# Editing a nanobody against a Tsarbombavirus HTH binding protein

Our target is an HTH binding protein from Tsarbombavirus, possibly just one domain of it: MFTMTNKKAAKSTATPKRMKKYRMDKGLTIYDLAKRLGVDHSSICNWENGQKYPRRGNLMALEDVLEASYRELFEDLTPEEIVEIDDRRYKRGQA

Our starting nanobody, numbered sequentially along the chain, is: QVQLQESGGGLVQAGGSLRLSCTTSGLTGDNYVLSWFRQAPGEEREFVGAIIVGNGNTDYADSVKGRFTISRDNAKNTFYLQMNSLKTEDTAVYYCAAVELSSYLPGGFQSYWGQGTQVTVSS

The two are predicted to dock like this:
């Protein structure tokens, strides 16, 4: 993940990670997942927004709880996925 | 207060072109996704295209790839949907939207929507 050396990401925060989608698909809040992993909820936020990455122990637990590999969890969300996560939240709130 | 307003809709013949505009206010920095959706009568709202402002990455629905392009003019707080080779099935109300990537909402991101602009493509 450190190989991004071009100017493409120079001004922005990291792109949100697919971990967010996997967690939401399991029906877990940030607090639920933090409790299950024994970490502060800010760690979950930082991992999902791509600001930080979990160390090996936390990564293995995360893979187990979310039933997905590191590679799957830490792929960038696409522009379409980002807007569709928000659209899904809006529709769910209406139901 | 973030606000989005679409303009540029209208009637156009099939095969023609049209450029929609979305004027934004209250958006600062580059930590946003800007997007277009559309909704035809009796149908669900459908994704058209999006751009991550901070890195320029784009996505388009398969039905519009190669025909529609998103662009931005930062000096005017406006982003555009250039629609070429229009077809009758492109007839819809088009909405612009913005998603704030810096929000830390447990359920999702903070988002904002325009009111919509009608595009009608005649045969």
């Amino acid at each position: 993940m450190f190989t991004m050396t071009n100017k493409k990401a120079a001004k922005s925060t990291a792109t949100p990670k697919r971990m967010k989608k996997y967690r939401m698909d399991k029906g877990l809040t940030i607090y639920d997942l933090a409790k299950r992993l024994g970490v502060d909820h800010s760690s979950i936020c930082n991992w999902e927004n791509g600001q930080k990455y979990p160390r090996r122990g936390n990564l293995m637990a995360l893979e187990d709880v979310l039933e997905a590999s590191y590679r799957e969890l830490f792929e960038d969300l696409t522009p379409e996925e980002i807007v569709e996560i928000d659209d899904r939240r809006y529709k769910r709130g209406q139901a | 207060q973030v606000q989005l307003q679409e303009s540029g809709g209208g009637l156009v013949q099939a095969g023609g072109s049209l450029r929609l505009s979305c004027t934004t206010s209250g958006l600062t920095g580059d930590n946003y996704v800007l997007s277009w959706f559309r909704q035809a009568p009796g149908e669900e709202r459908e994704f058209v295209g999006a751009i991550i402002v901070g890195n320029g990455n784009t996505d388009y629905a398969d039905s519009v790839k190669g025909r529609f392009t998103i662009s931005r003019d930062n000096a005017k707080n406006t982003f555009y949907l250039q629609m070429n080779s229009l077809k009758t099935e492109d007839t819809a109300v088009y909405y612009c939207a913005a998603v704030e990537l810096s929000s830390y909402l447990p359920g999702g991101f903070q988002s904002y929507w325009g009111q919509g602009t009608q595009v009608t493509v005649s045969s």

The site centers on the target's helix around P79, I82 and V83, which the binder covers with V33, F37, F47, A50, I52 and V99. The binder's CDR3 loop also reaches target P16 and K20. These structures and binding effects are computed, not measured, and may be mistaken. We compare each variant with the parent sequence, the best design so far.

## G107R

We begin in CDR3, where G107 grazes target M24 and R89. With G107R, the binder is predicted to hold the target about as tightly as before. The arginine only brushes M24, apparently adding little, so we keep glycine.

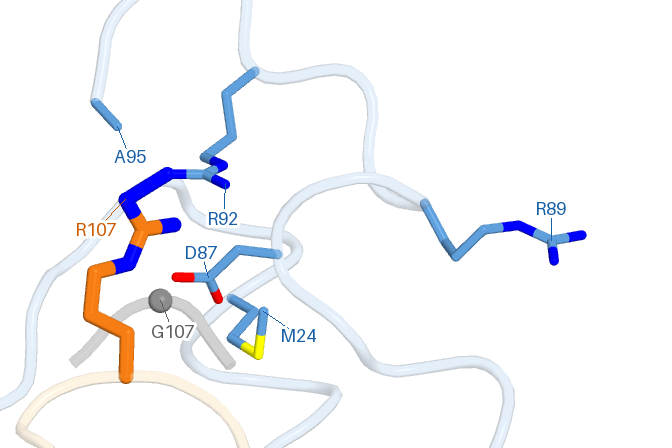
G107R near target M24 and R89, with the old side chain gray, the new one orange and target residues blue. These views use one predicted model apiece and draw its polar contacts as dashes; only those that persist from model to model count as bonds in the text.

## L105F

Nearby, L105 lightly touches target K20 and R89. The predicted effect of L105F on binding is favorable, and this variant becomes the parent sequence. The pose shifts, F105 just reaches target I30, and binder F109 and S111 lose some contacts. These contacts don't explain the gain.

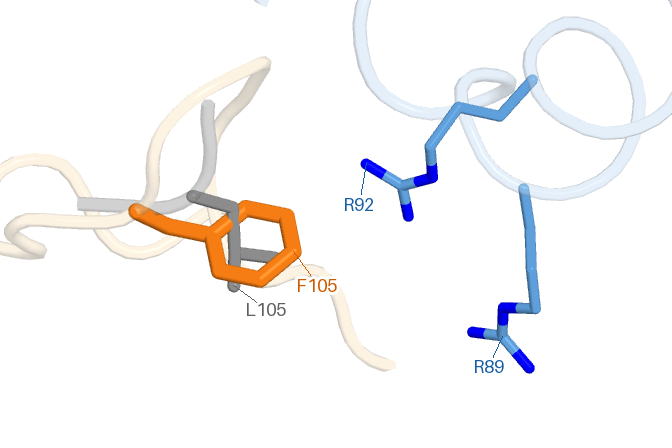
L105F with target R89 and R92.

## D30S, I52Y, D59R and V99N

D30 skims target S12, I52 rests on P79 and I82, and V99 on V83. D59 hydrogen-bonds to T78 and the backbone of E80, despite sharing E80's charge. For these edits together, the prediction is strongly unfavorable, so we discard them.

In a shifted pose, S30 still skims S12, Y52 moves to T15, D76 and L77, and N99 meets I82. R59 makes a salt bridge with E80 but loses aspartate's hydrogen bonds. That trade may be costly, as may a polar residue against the hydrophobic helix.

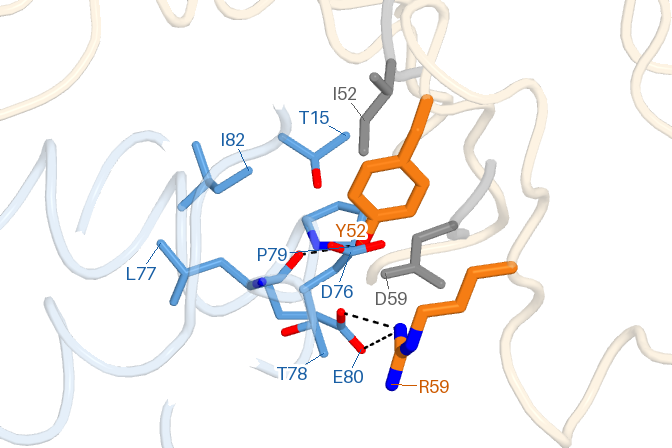
I52Y and D59R with target T15, D76, L77, T78, P79 and E80.

## D30A, V99M, Y104L and G108R

D30 and V99 sit as before, Y104 leans on target C45, and G108 grazes K20. This variant should bind far less avidly than the parent sequence, which we keep. The pose moves, with M99 covering I82 and V83, while A30, L104 and R108 make only glancing contact. Replacing a flexible glycine could strain CDR3, but we can't single out any edit.

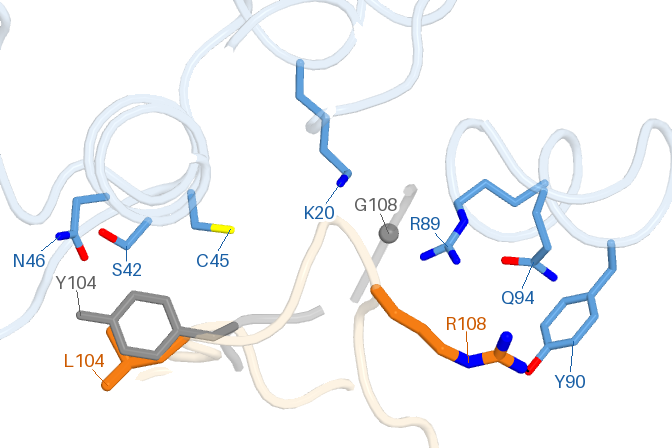
Y104L and G108R with target K20, C45 and R89.

## L101F

L101, in CDR3, lies against target P16. With L101F, the binder appears in the model to bind more tightly, and we carry the edit forward. The ring keeps P16 and adds N49 and I82, probably filling the space between them better. As the pose adjusts, the backbones of binder G107 and G108 hydrogen-bond to target K20 and N49, respectively.

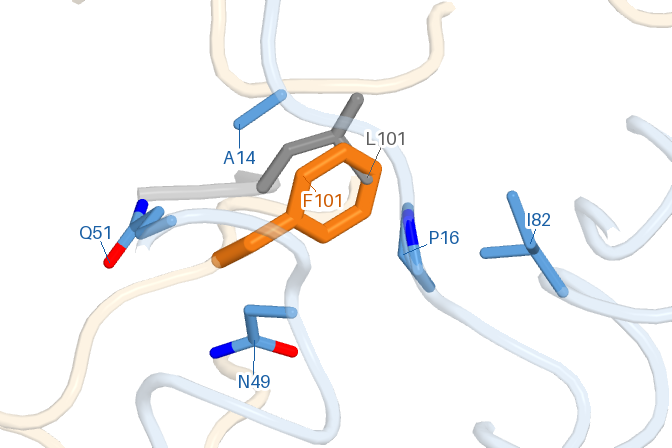
L101F with target P16, N49 and I82.

## P106Y

Further along the loop, P106 hardly meets target I30. The computed effect of P106Y is strongly unfavorable, so proline stays. Tyrosine merely brushes R89, while binder F101 loses N49 and I82, and G108 loses its hydrogen bond. Proline's rigidity may be what positions these neighbors.

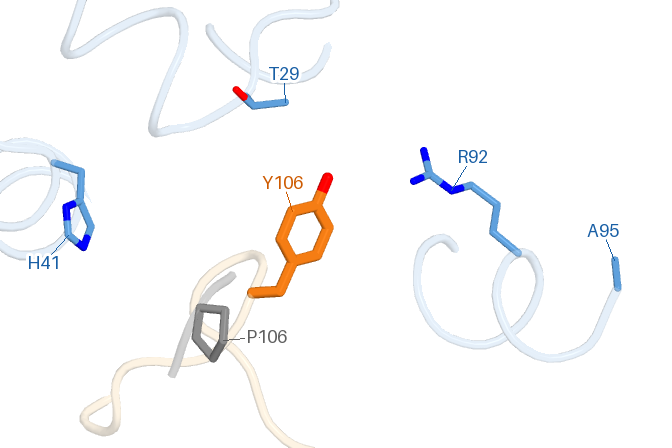
P106Y with target T29, H41, R92 and A95.

## N57I

In CDR2, N57 rests on target P79. For N57I, we get essentially no predicted effect, and we retain asparagine. Isoleucine makes the same contact, so extra hydrophobicity seems to offer little here.

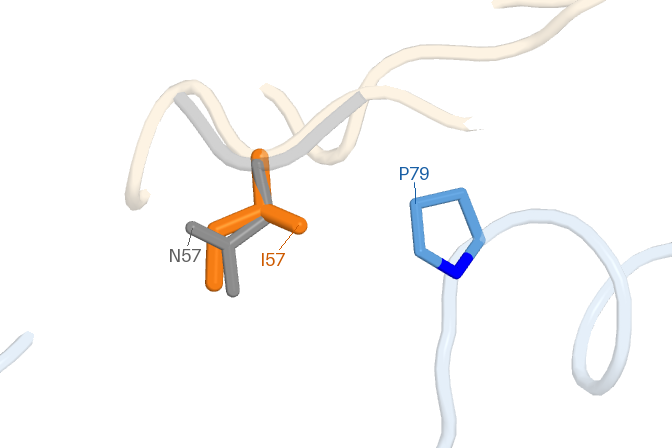
N57I beside target P79.

## D30Y, N31V, S102H and F109D

D30 now sits against target T13, N31 grazes T13, A14 and Q51, and S102 grazes N49. F109 nestles among P16, K20, I82, I85 and D86. This variant is expected to bind much less avidly, and we set it aside.

Y30 reaches Q51, V31 has no steady partner, and H102 skims C45. D109 forms salt bridges with K20 and R89, but the ring's packing is gone, and the shifted binder loses contacts with T78, P79 and E80. Charge pairing may be a poor substitute for that packing.

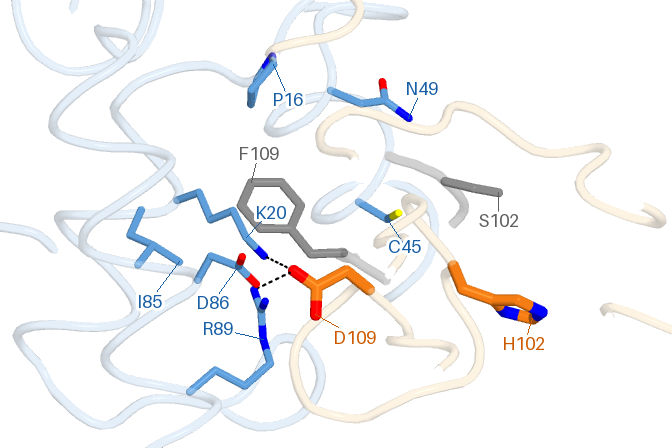
F109D and S102H with target P16, K20, C45, I85, D86 and R89.

## F109V

Now we change F109 alone, in that same hollow between target P16 and the helix. With F109V, predicted binding is far weaker, so phenylalanine stays. Valine only grazes K20, N49, D86 and R89. It is hydrophobic, but probably too short to fill the space.

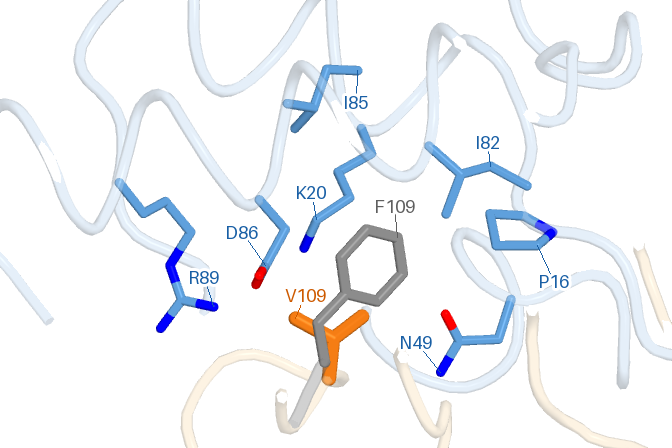
F109V with target P16, K20, I82, I85 and D86.

## D30T, I52Q, G54S and F101W

D30 touches target T13, and G54's backbone hydrogen-bonds to it. I52 covers P79 and I82, while F101 spans P16, N49 and I82. The modelled effect of this set is favorable, and all four edits enter the parent sequence.

T30 hydrogen-bonds to T13 and Q52 to T15, though S54 only brushes T13. W101 keeps phenylalanine's partners and adds a hydrogen bond to A14's backbone, and binder N31 gains one to S12's backbone. Polar groups plausibly suit this threonine-rich target loop, but no single edit can take the credit.

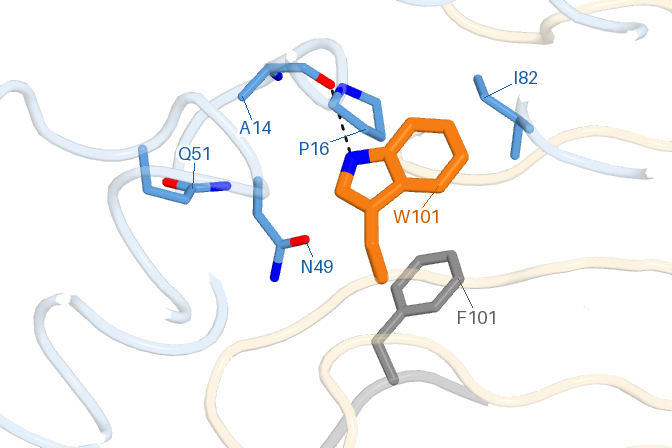
F101W with target A14, P16, N49 and I82.

## Y104L

In this parent sequence, Y104 hydrogen-bonds to target N6. Y104L alone leaves the prediction about level, and we keep tyrosine. Leucine finds no steady contact, suggesting that the bond to N6 contributes little.

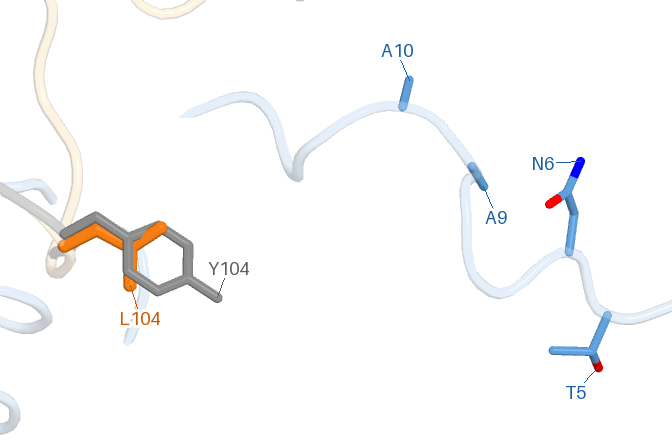
Y104L with target T5, N6, A9 and A10.

## S111K

Late in CDR3, S111 hydrogen-bonds to target D86. The S111K variant should bind about as well as the parent sequence, so serine remains. Lysine makes salt bridges with D86 and D87, whose benefit may be offset by the cost of shedding water and restraining a long side chain.

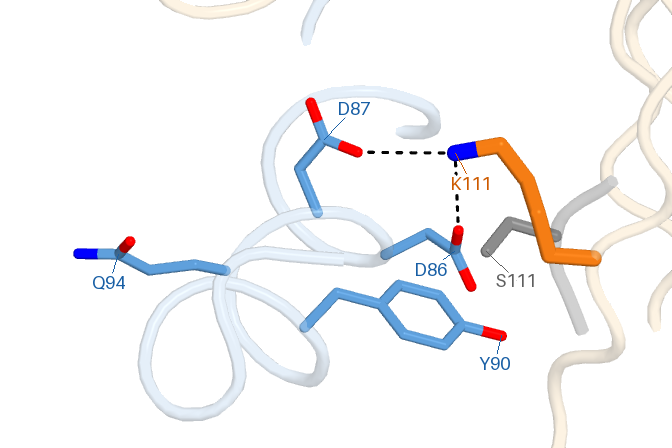
S111K with target D86 and D87.

## A50V, Y104T, F105R and S111L

A50 sits against target P79 and F105 grazes C45, while Y104 and S111 hydrogen-bond to N6 and D86. With these edits, the binder is predicted to bind far less tightly, and we drop them. No reliable pose emerges, so we have no contacts to explain why.

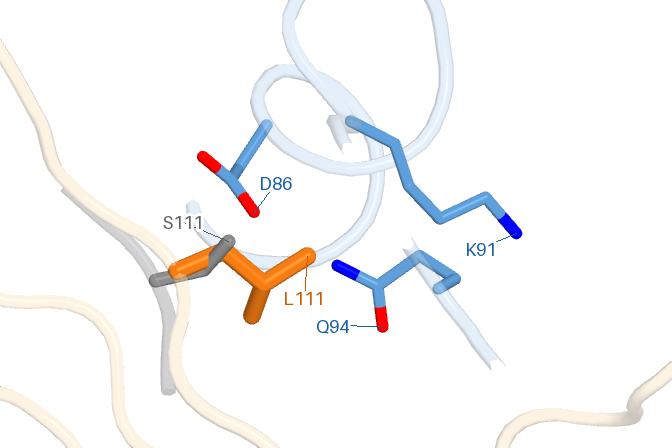
S111L, laid onto the parent sequence's pose, with target D86, K91 and Q94.

## T58S

Back in CDR2, T58 only skims target P79. The computed effect of T58S is negligible, and threonine stays. Serine skims P79 too, so the methyl group seems dispensable.

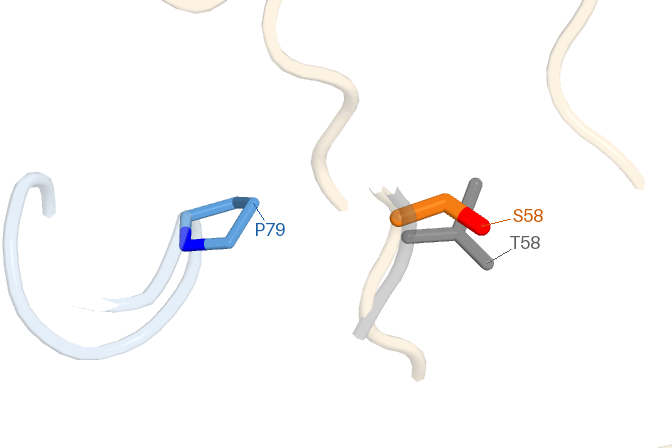
T58S beside target P79.

## S35E, D59V, F105W and P106N

S35, F105 and P106 lightly touch target V83, C45 and I30, respectively, while D59 hydrogen-bonds to T78 and E80. Here the prediction is strongly unfavorable, and the parent sequence stands.

E35 presses on V83 but brings negative charge near D86. V59 touches P79 and E80 without hydrogen bonds, W105 has no steady partner, and N106 grazes I30 and C45. Binder T30 and N31 also lose hydrogen bonds. Repulsion, lost bonds and a looser loop could all contribute.

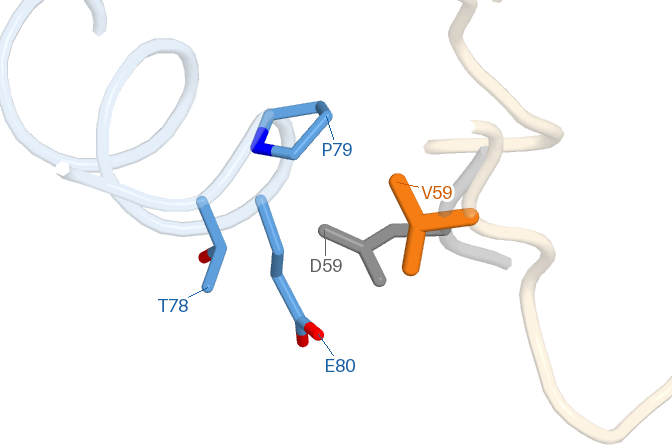
D59V with target T78, P79 and E80.

## S35M, Q52W, W101M and F109T

S35 brushes target V83, Q52 hydrogen-bonds to T15, and W101 and F109 both bear on P16 and I82. This variant should bind far less avidly, so we leave it behind. Its pose is too uncertain to read. Losing both rings is a plausible cause, given F109V, but the edits aren't separated.

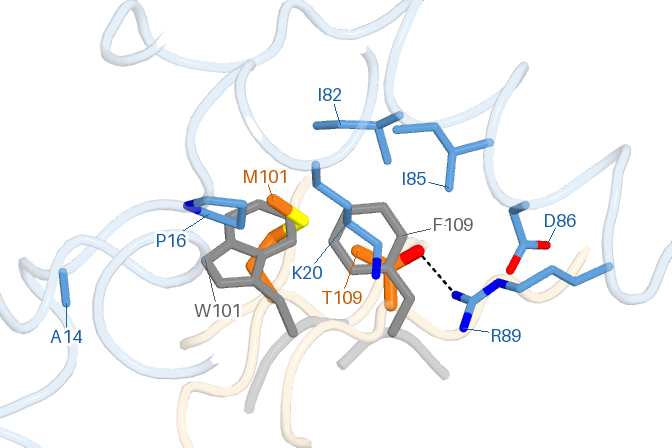
F109T and W101M with target A14, P16, K20, I82, I85 and D86.

## What this target wants

Our best design carries D30T, I52Q, G54S, L101W and L105F. It is predicted to bind far better than the start, with a confidently modelled interface: QVQLQESGGGLVQAGGSLRLSCTTSGLTGTNYVLSWFRQAPGEEREFVGAIQVSNGNTDYADSVKGRFTISRDNAKNTFYLQMNSLKTEDTAVYYCAAVEWSSYFPGGFQSYWGQGTQVTVSS

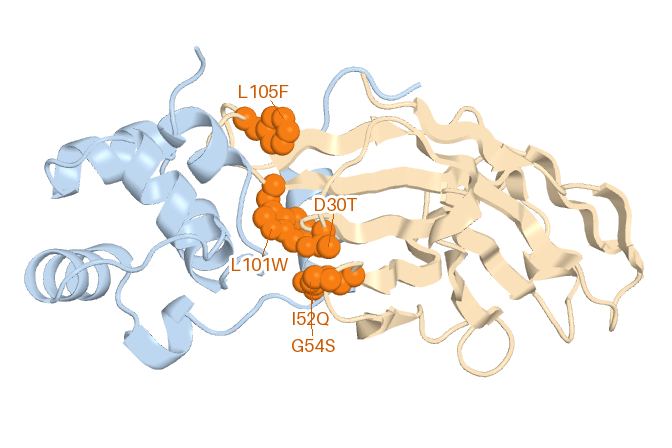
The final complex, with the target pale blue, the binder pale orange and side chains that differ from the start as orange spheres.

The predictions favor large aromatic side chains at binder positions 101 and 109, around target P16 and I82. They also prefer phenylalanine to leucine at 105, for unclear reasons. Hydrophobic V33, F37, F47, A50 and V99 cover the target helix, though none is tested alone.

Around that core, the favored design uses polar T30, N31 and Q52 to hydrogen-bond with the target's S12–T15 loop, and D59 to hold T78 and E80. Positions 57, 58, 104, 107 and 111 tolerate the single edits tried, without clear gain.

The predictions argue against shrinking F109 or exchanging P106 for tyrosine and, more tentatively, against giving up D59's hydrogen bonds. Finally, be wary of chasing salt bridges: none of the edits that introduce one here comes with better predicted binding.